A phenylalanine near the start of the chain is the most distinctive residue of this site, an aromatic ring in a stretch of loops dotted with asparagines and small side chains. The target is a pentapeptide repeat-containing protein from Nostocaceae, possibly one domain of it, and the binder was a 72-residue minibinder.

Target sequence: MSGVNFISAIANGANFEESNLSGANFEDADLGNAILRKVNLKNANLTNVNLSGANLSLANLNGANLRGAKLVGVKLDGASLCKTIMPNGTQNEC

Starting binder: SSPLLSEEELNEMIEIANRFARLAKRIEKKLGIKSKKLKKLVKKITTRMINGIIKILKEQQKEEKKKKKKKQ

Here is the predicted structure of the unmutated complex.
Amino acid sequence: MSGVNFISAIANGANFEESNLSGANFEDADLGNAILRKVNLKNANLTNVNLSGANLSLANLNGANLRGAKLVGVKLDGASLCKTIMPNGTQNEC
Amino acid sequence: SSPLLSEEELNEMIEIANRFARLAKRIEKKLGIKSKKLKKLVKKITTRMINGIIKILKEQQKEEKKKKKKKQ
């Protein structure tokens, strides 16, 4: 359930829409152009992930770790980013 | 009914897809082949495997929600 291991996964364009992936590990994964609308990624490990062109509209990224992530062209409209570690390593405030 | 796959089985399916991709990269490097066609094919296959796994995960999450509603 929340322990799903996507480390280094090649998932370009994959459709994760509305799935619950809280706590999942996406370290080093390639999620370029993935559909992640309304996904639950609370506390997920997204370190060094490629999210370029991905759609994270309305996603829950609270507590997720995006250190080193690529976010070029990502859609984040309405996404929740409370306590999220951003690509540069700084943590958002609530 | 029971879940389609356990979390361990889901992780194993994901790891198989990852191992396929890693093996393809290792062979490409070993033989010195820089083929865009091979890279594209590997990415296509791996993405289809991942999409199938995600579809199964979504079905299981729907079934778990239904079970919780019935218990309450």
């Amino acid at each position: 359930m929340s322990g799903v291991n996507f480390i280094s996964a090649i998932a370009n364009g994959a459709n994760f829409e509305e799935s619950n992936l809280s706590g999942a590990n996406f370290e080093d994964a390639d999620l370029g152009n993935a559909i992640l609308r309304k996904v639950n990624l609370k506390n997920a490990n997204l370190t060094n992930v490629n999210l370029s062109g991905a759609n994270l509209s309305l996603a829950n990224l609270n507590g997720a770790n995006l250190r080193g992530a690529k976010l070029v062209g990502v859609k984040l409209d309405g996404a929740s980013l409370c306590k999220t570690i951003m690509p540069n390593g700084t943590q958002n405030e609530c | 009914s029971s879940p389609l796959l356990s979390e361990e089985e889901l992780n194993e399916m994901i790891e198989i897809a990852n191992r396929f991709a890693r093996l393809a990269k290792r062979i490409e490097k070993k033989l010195g082949i820089k083929s865009k066609k091979l890279k594209k094919l590997v990415k296509k296959i791996t993405t289809r495997m991942i999409n199938g796994i995600i579809k199964i995960l979504k079905e299981q999450q729907k079934e778990e929600k239904k079970k919780k509603k019935k218990k309450q």

All structures and effects described here were computed by structure prediction, and none was measured.

The binder began with two helices against the site. On helix 1, I14 touched that phenylalanine, target F6, while E7 and N11 hydrogen-bonded to the backbone of target G3 and N5. On helix 2, I50 rested against target A11 and A14, and I54 against F16. Binder T47, N51, K58 and Q61 bonded to the target backbone at N12, N15, E17 and N20, respectively. Every mutation below is in the binder, and each variant was built on the running best and compared with it.

## Variant 1: I14T

The predicted interface after I14T was less stable. Isoleucine had leaned against target F6, and with threonine the binder could not be placed reliably. Threonine is smaller and carries a hydroxyl, so it probably made a poorer partner for the ring. The starting design stayed the running best.

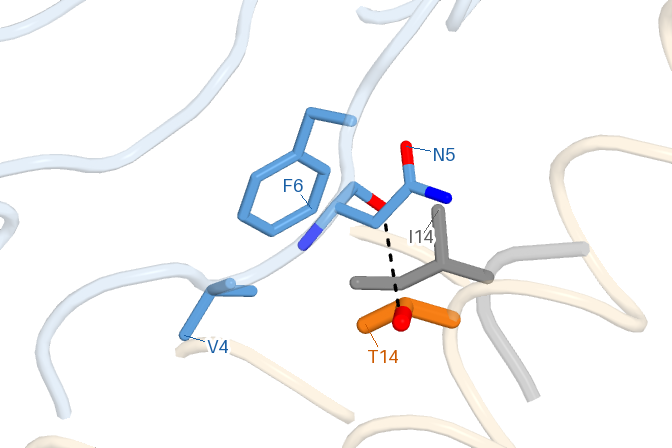
I14T beside target V4, N5 and F6, with the old side chain in gray, the new one in orange and target residues in blue. Dashes in these pictures mark polar contacts in a single prediction; the description keeps to bonds found in a majority of the models.

## Variant 2: N51L

N51L produced weaker predicted binding. Leucine touched target A14, but its side chain could not replace asparagine's hydrogen bond to the N15 backbone. Binder T47 also lost its bond to target N12, and binder N18 and A21 lost touch with A9 and I10. The polar link may have helped seat both helices, and the mutation was dropped.

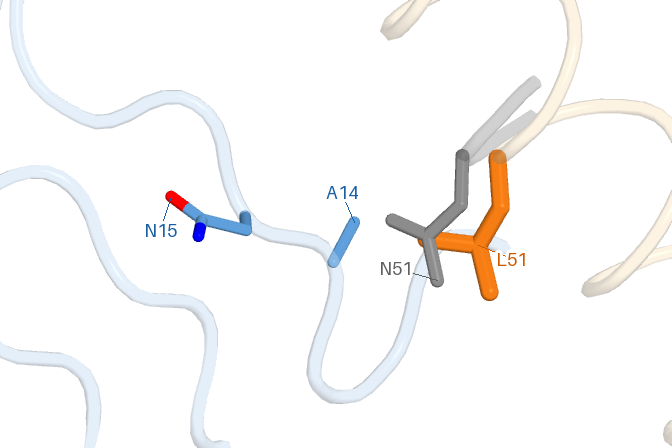
N51L with target A14 and N15.

## Variant 3: E7P and Q61L

With E7P and Q61L, modelled binding appeared greatly diminished, and the pair was discarded. The old residues had bonded to target G3 and N20, at opposite ends of the site, and the variant had no dependable docked position. Proline can disturb a helix and leucine has no polar tip, so either could have been responsible.

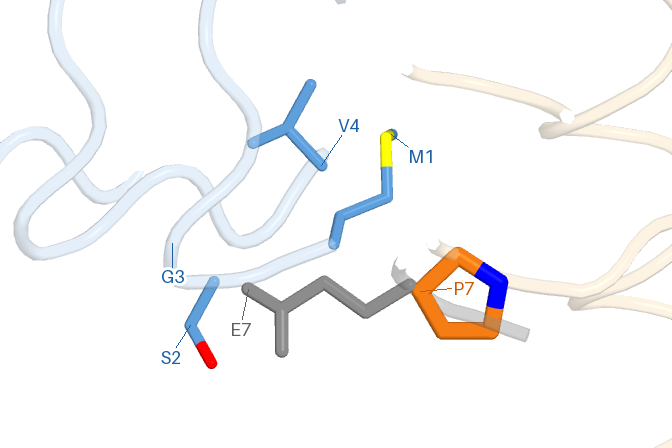
E7P near target M1, S2, G3 and V4.

## Variant 4: E7D and Q61N

The E7D and Q61N mutant bound far more weakly in the prediction and was set aside. Both mutations kept the chemical group but shortened the side chain by a carbon. Lost reach toward target G3 or N20 is a possible cause, though the complex was too uncertain to show it.

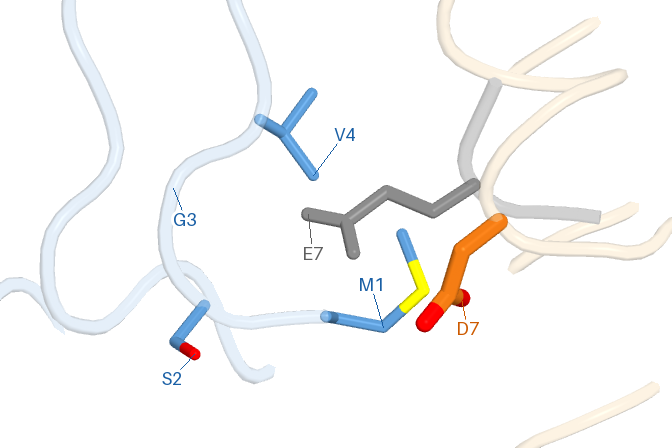
E7D alongside target M1, S2, G3 and V4.

## Variant 5: N11S and I14M

After N11S and I14M, the computed interface was less stable, so neither was kept. Serine may have been too short to copy N11's bond to the target N5 backbone, and flexible methionine may have fitted F6 less snugly than isoleucine. No clear binding arrangement emerged, and the two effects could not be separated.

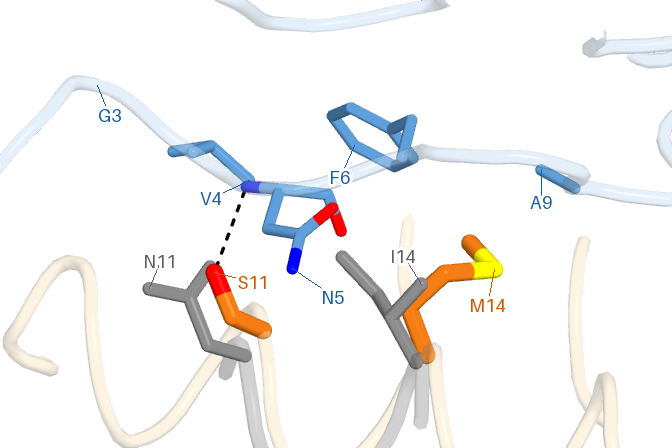
N11S and I14M with target G3, V4, N5, F6 and A9.

## Variant 6: I54L

I54L gave tighter predicted binding. Leucine lay against target F16 just as isoleucine had, and binder K58 lost a contact with S19, so the contacts do not explain the gain. Leucine branches farther from the backbone and generally suits helices better, which may have helped. This became the running best.

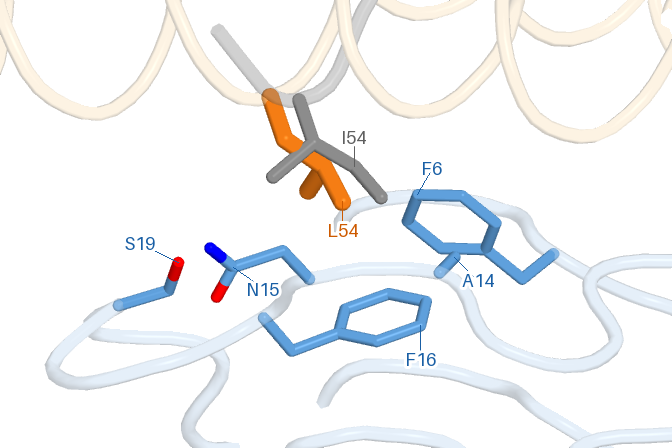
I54L among target F6, A14, N15, F16 and S19.

## Variant 7: K43N and Q61N

In the presence of K43N and Q61N, predicted binding fell sharply. Lysine had rested against target N12 and glutamine had bonded to N20, but with the shorter asparagines the binder found no convincing position. Q61N had also featured in variant 4, which cast suspicion on it without isolating it. Both were dropped.

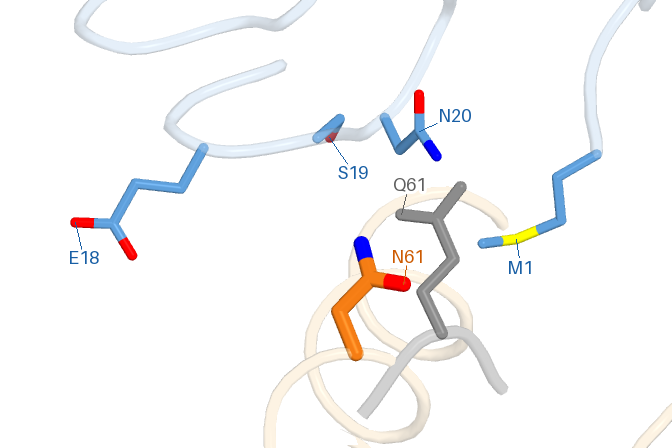
Q61N near target M1, E18, S19 and N20.

## Variant 8: E7V and K44R

For the E7V and K44R mutant, predicted binding was enhanced. Valine gave up glutamate's hydrogen bond to target G3 but touched both G3 and V4, a sensible nonpolar match. Position 44 had no lasting target contact before or after.

Elsewhere, binder N18 gained a bond to the target I7 backbone, I14 reached N5, and N51 took up a contact with A14 as I50 lost one. Valine is the more obvious contributor, but it was not tested alone. Both mutations joined the running best.

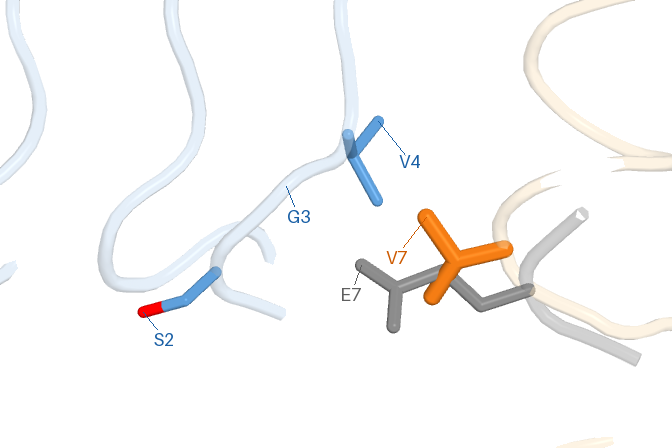
E7V beside target S2, G3 and V4.

## Variant 9: N18Y and L54M

The modelled interface after N18Y and L54M was about as stable as before. Tyrosine touched target S8, giving up the bond to I7 and the contact with A9. Methionine kept target F16 and extended to L21, while binder I50 gained F16 and K43 lost N12. Gains and losses may have cancelled, and the running best stood.

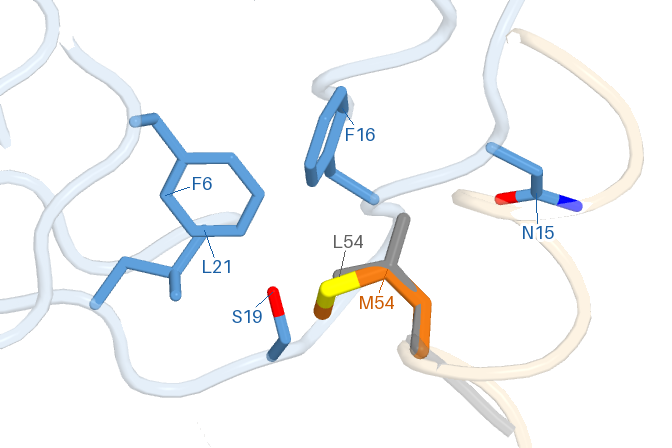
L54M with target F6, N15, F16, S19 and L21.

## Variant 10: K25R and Q61M

K25R with Q61M produced much weaker predicted binding and no trustworthy pose. Binder K25 had made no regular contact with the target, so Q61M is the likelier cause. Methionine has roughly glutamine's length but lacks the amide that bonded to target N20. The pair was not carried forward.

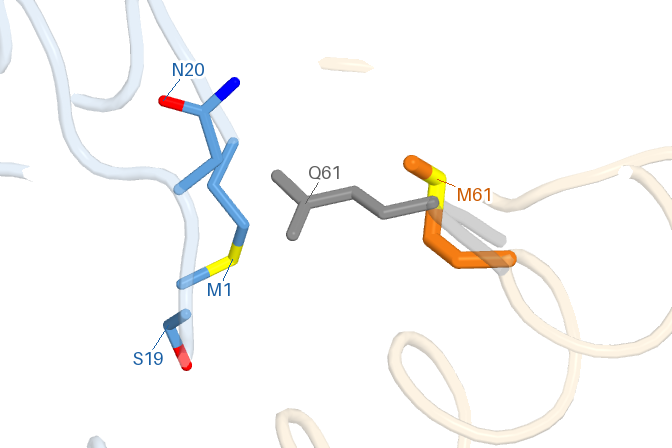
Q61M near target M1, S19 and N20.

## Variant 11: N18D and L54I

With N18D and L54I, computed binding appeared strongly diminished, and both were rejected. Aspartate only grazed target S8 and lost the bond to I7, as might be expected of a charged side chain that cannot donate to a backbone carbonyl. Isoleucine touched target F6 and F16, while binder L57 gained M1 and T47 lost A14. Since L54I reversed an earlier gain, both mutations may have contributed.

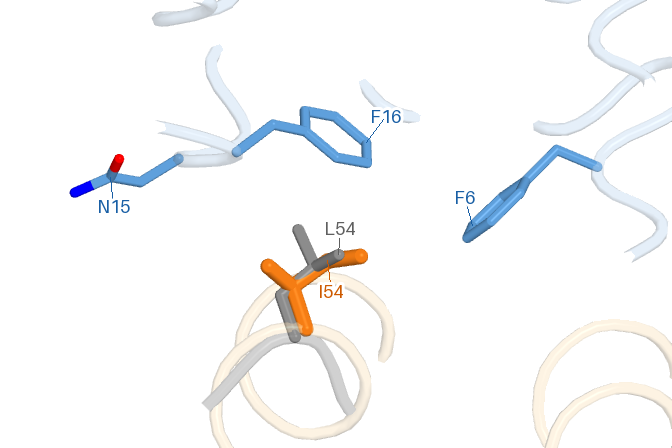
L54I beside target F6, N15 and F16.

## Variant 12: I14F and I50L

The I14F and I50L mutant showed a large loss in predicted binding and could not be docked with confidence. In the running best, both isoleucines touched target F6, with I14 also meeting N5 and I50 meeting A11. A bulkier ring and a different branch point may have spoiled their shared fit around F6. Both isoleucines stayed.

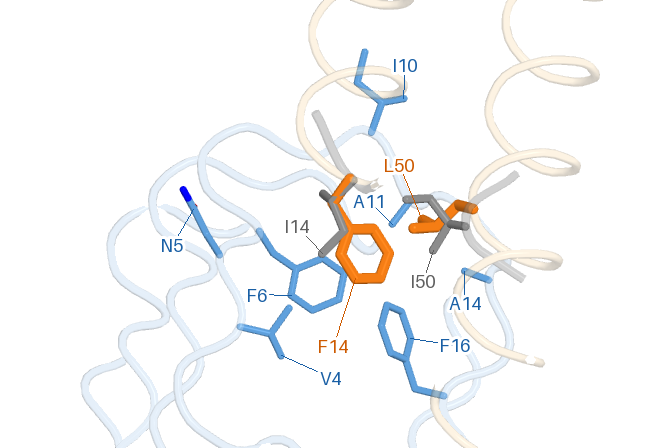
I14F and I50L with target V4, N5, F6, I10, A11, A14 and F16.

## Variant 13: K58N and Q61K

After K58N and Q61K, the predicted interface was far less stable, leaving the binder's position unresolved. By now K58 bonded to the target backbone at N15 and E17 and lay along F16 and S19, a span asparagine would struggle to cover. Lysine at 61 also replaced the neutral amide facing N20 with a charge. Neither was retained.

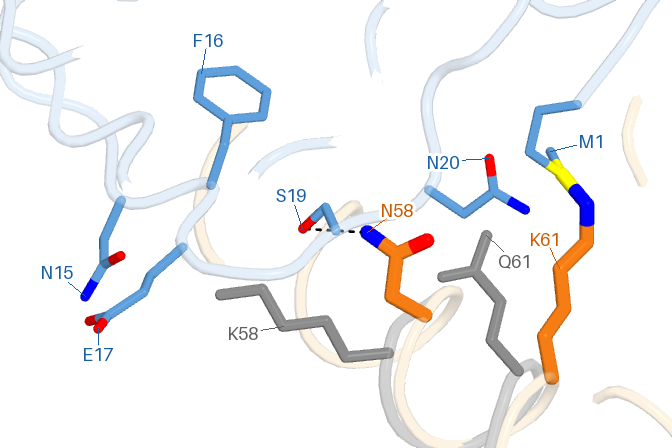
K58N and Q61K near target M1, N15, F16, E17, S19 and N20.

## Variant 14: A21I and N51S

A21I and N51S gave much weaker modelled binding, with no reliable placement, and were dropped. Alanine had only brushed target I10, but isoleucine may still have crowded it. Serine may have fallen short of the target N15 backbone, which would agree with the cost of losing that bond in variant 2.

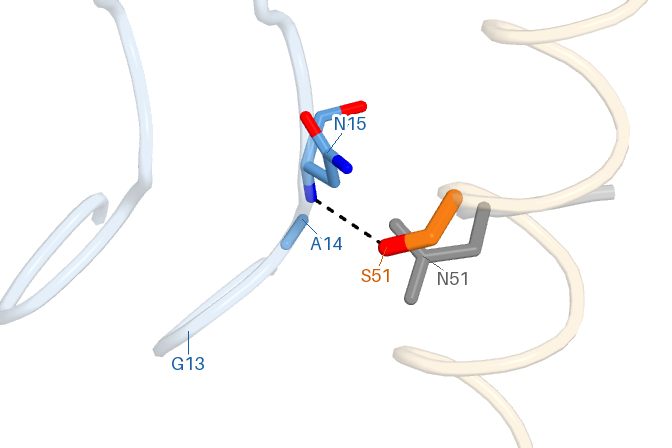
N51S with target G13, A14 and N15.

## Variant 15: K34S

In the presence of K34S, predicted binding appeared essentially unaffected. This position lies in the binder's loop, and neither side chain kept up a contact with the target, which probably explains the indifference. The running best kept its lysine.

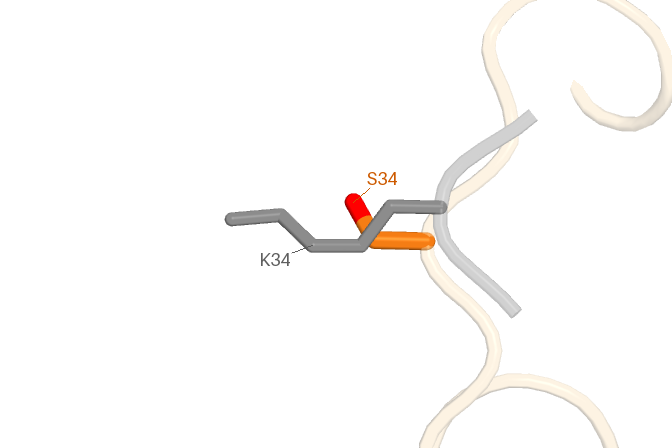
K34S, with no target residue close enough to be drawn.

## Variant 16: N18K and K70Q

For the N18K and K70Q mutant, computed binding was enhanced. Lysine kept the bond to the target I7 backbone and added bonds to both the backbone and side chain of N5. It also lay against F6, I7 and A9, while binder I14 lost its contact with N5.

A long carbon chain ending in a hydrogen-bond donor seems well suited to this mix of nonpolar surface and exposed oxygens. Position 70 stayed clear of the target, so N18K probably drove the gain, though it was not isolated. Both mutations entered the running best.

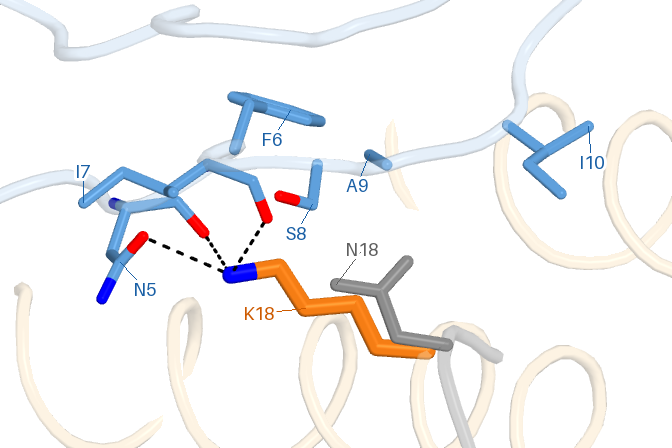
N18K among target N5, F6, I7, S8, A9 and I10.

## Variant 17: I14R and L54I

The predicted interface after I14R and L54I was far less stable, and no credible pose remained. Arginine brought a large charged group to the position facing target F6, near binder K18, while L54I undid the favorable leucine at F16. Either could have hurt, and neither was kept.

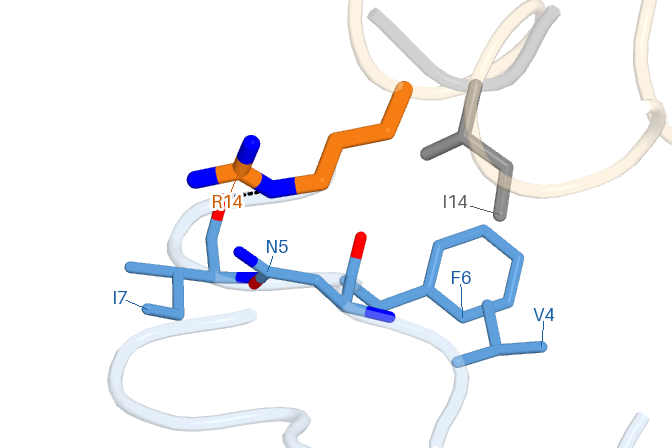
I14R beside target V4, N5, F6 and I7.

## The final design

The best design overall was variant 16, carrying E7V, N18K, K44R, I54L and K70Q. Its interface was modelled with confidence, and its predicted binding was far better than that of the start.

Final binder: SSPLLSVEELNEMIEIAKRFARLAKRIEKKLGIKSKKLKKLVKRITTRMINGILKILKEQQKEEKKKKKQKQ

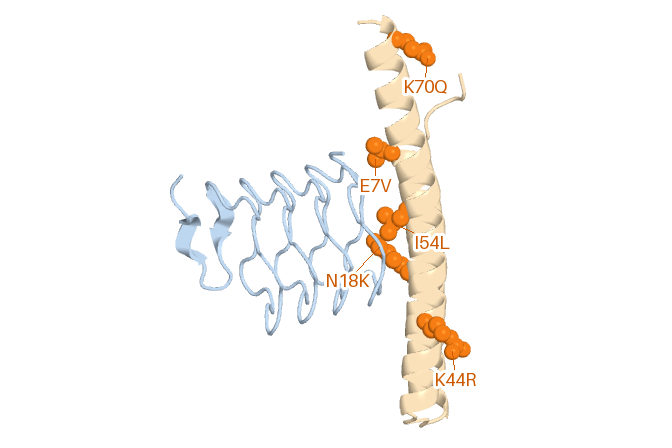
The whole final complex, with the target in pale blue, the binder in pale orange and side chains that differ from the start as orange spheres.

## What this target wants

The predictions favored nonpolar side chains of a particular shape against the target's two phenylalanines: binder I14 and I50 at F6, and L54 at F16. Every variant that replaced I14 fared worse. At 54, leucine beat isoleucine, and methionine was tolerated in one pairing. Valine at binder position 7, together with L10, covered target V4.

Around those contacts, the models favored polar side chains able to reach the target's exposed backbone. Binder N11 and K18 held the stretch from G3 to I7, while T46, T47, N51, K58 and Q61 followed the one from I10 to N20. Lysine looked the best choice tried at 18. Every variant that changed Q61 did far worse, although each carried a second mutation.

The predictions argued against shortening these hydrogen-bonding side chains or making them nonpolar, with the bond from position 7 an expendable exception. They also disfavored polar or bulky residues at 14 and, less conclusively, aspartate at 18. Binder positions 34, 44 and 70, which had no lasting target contact, appeared to leave more freedom.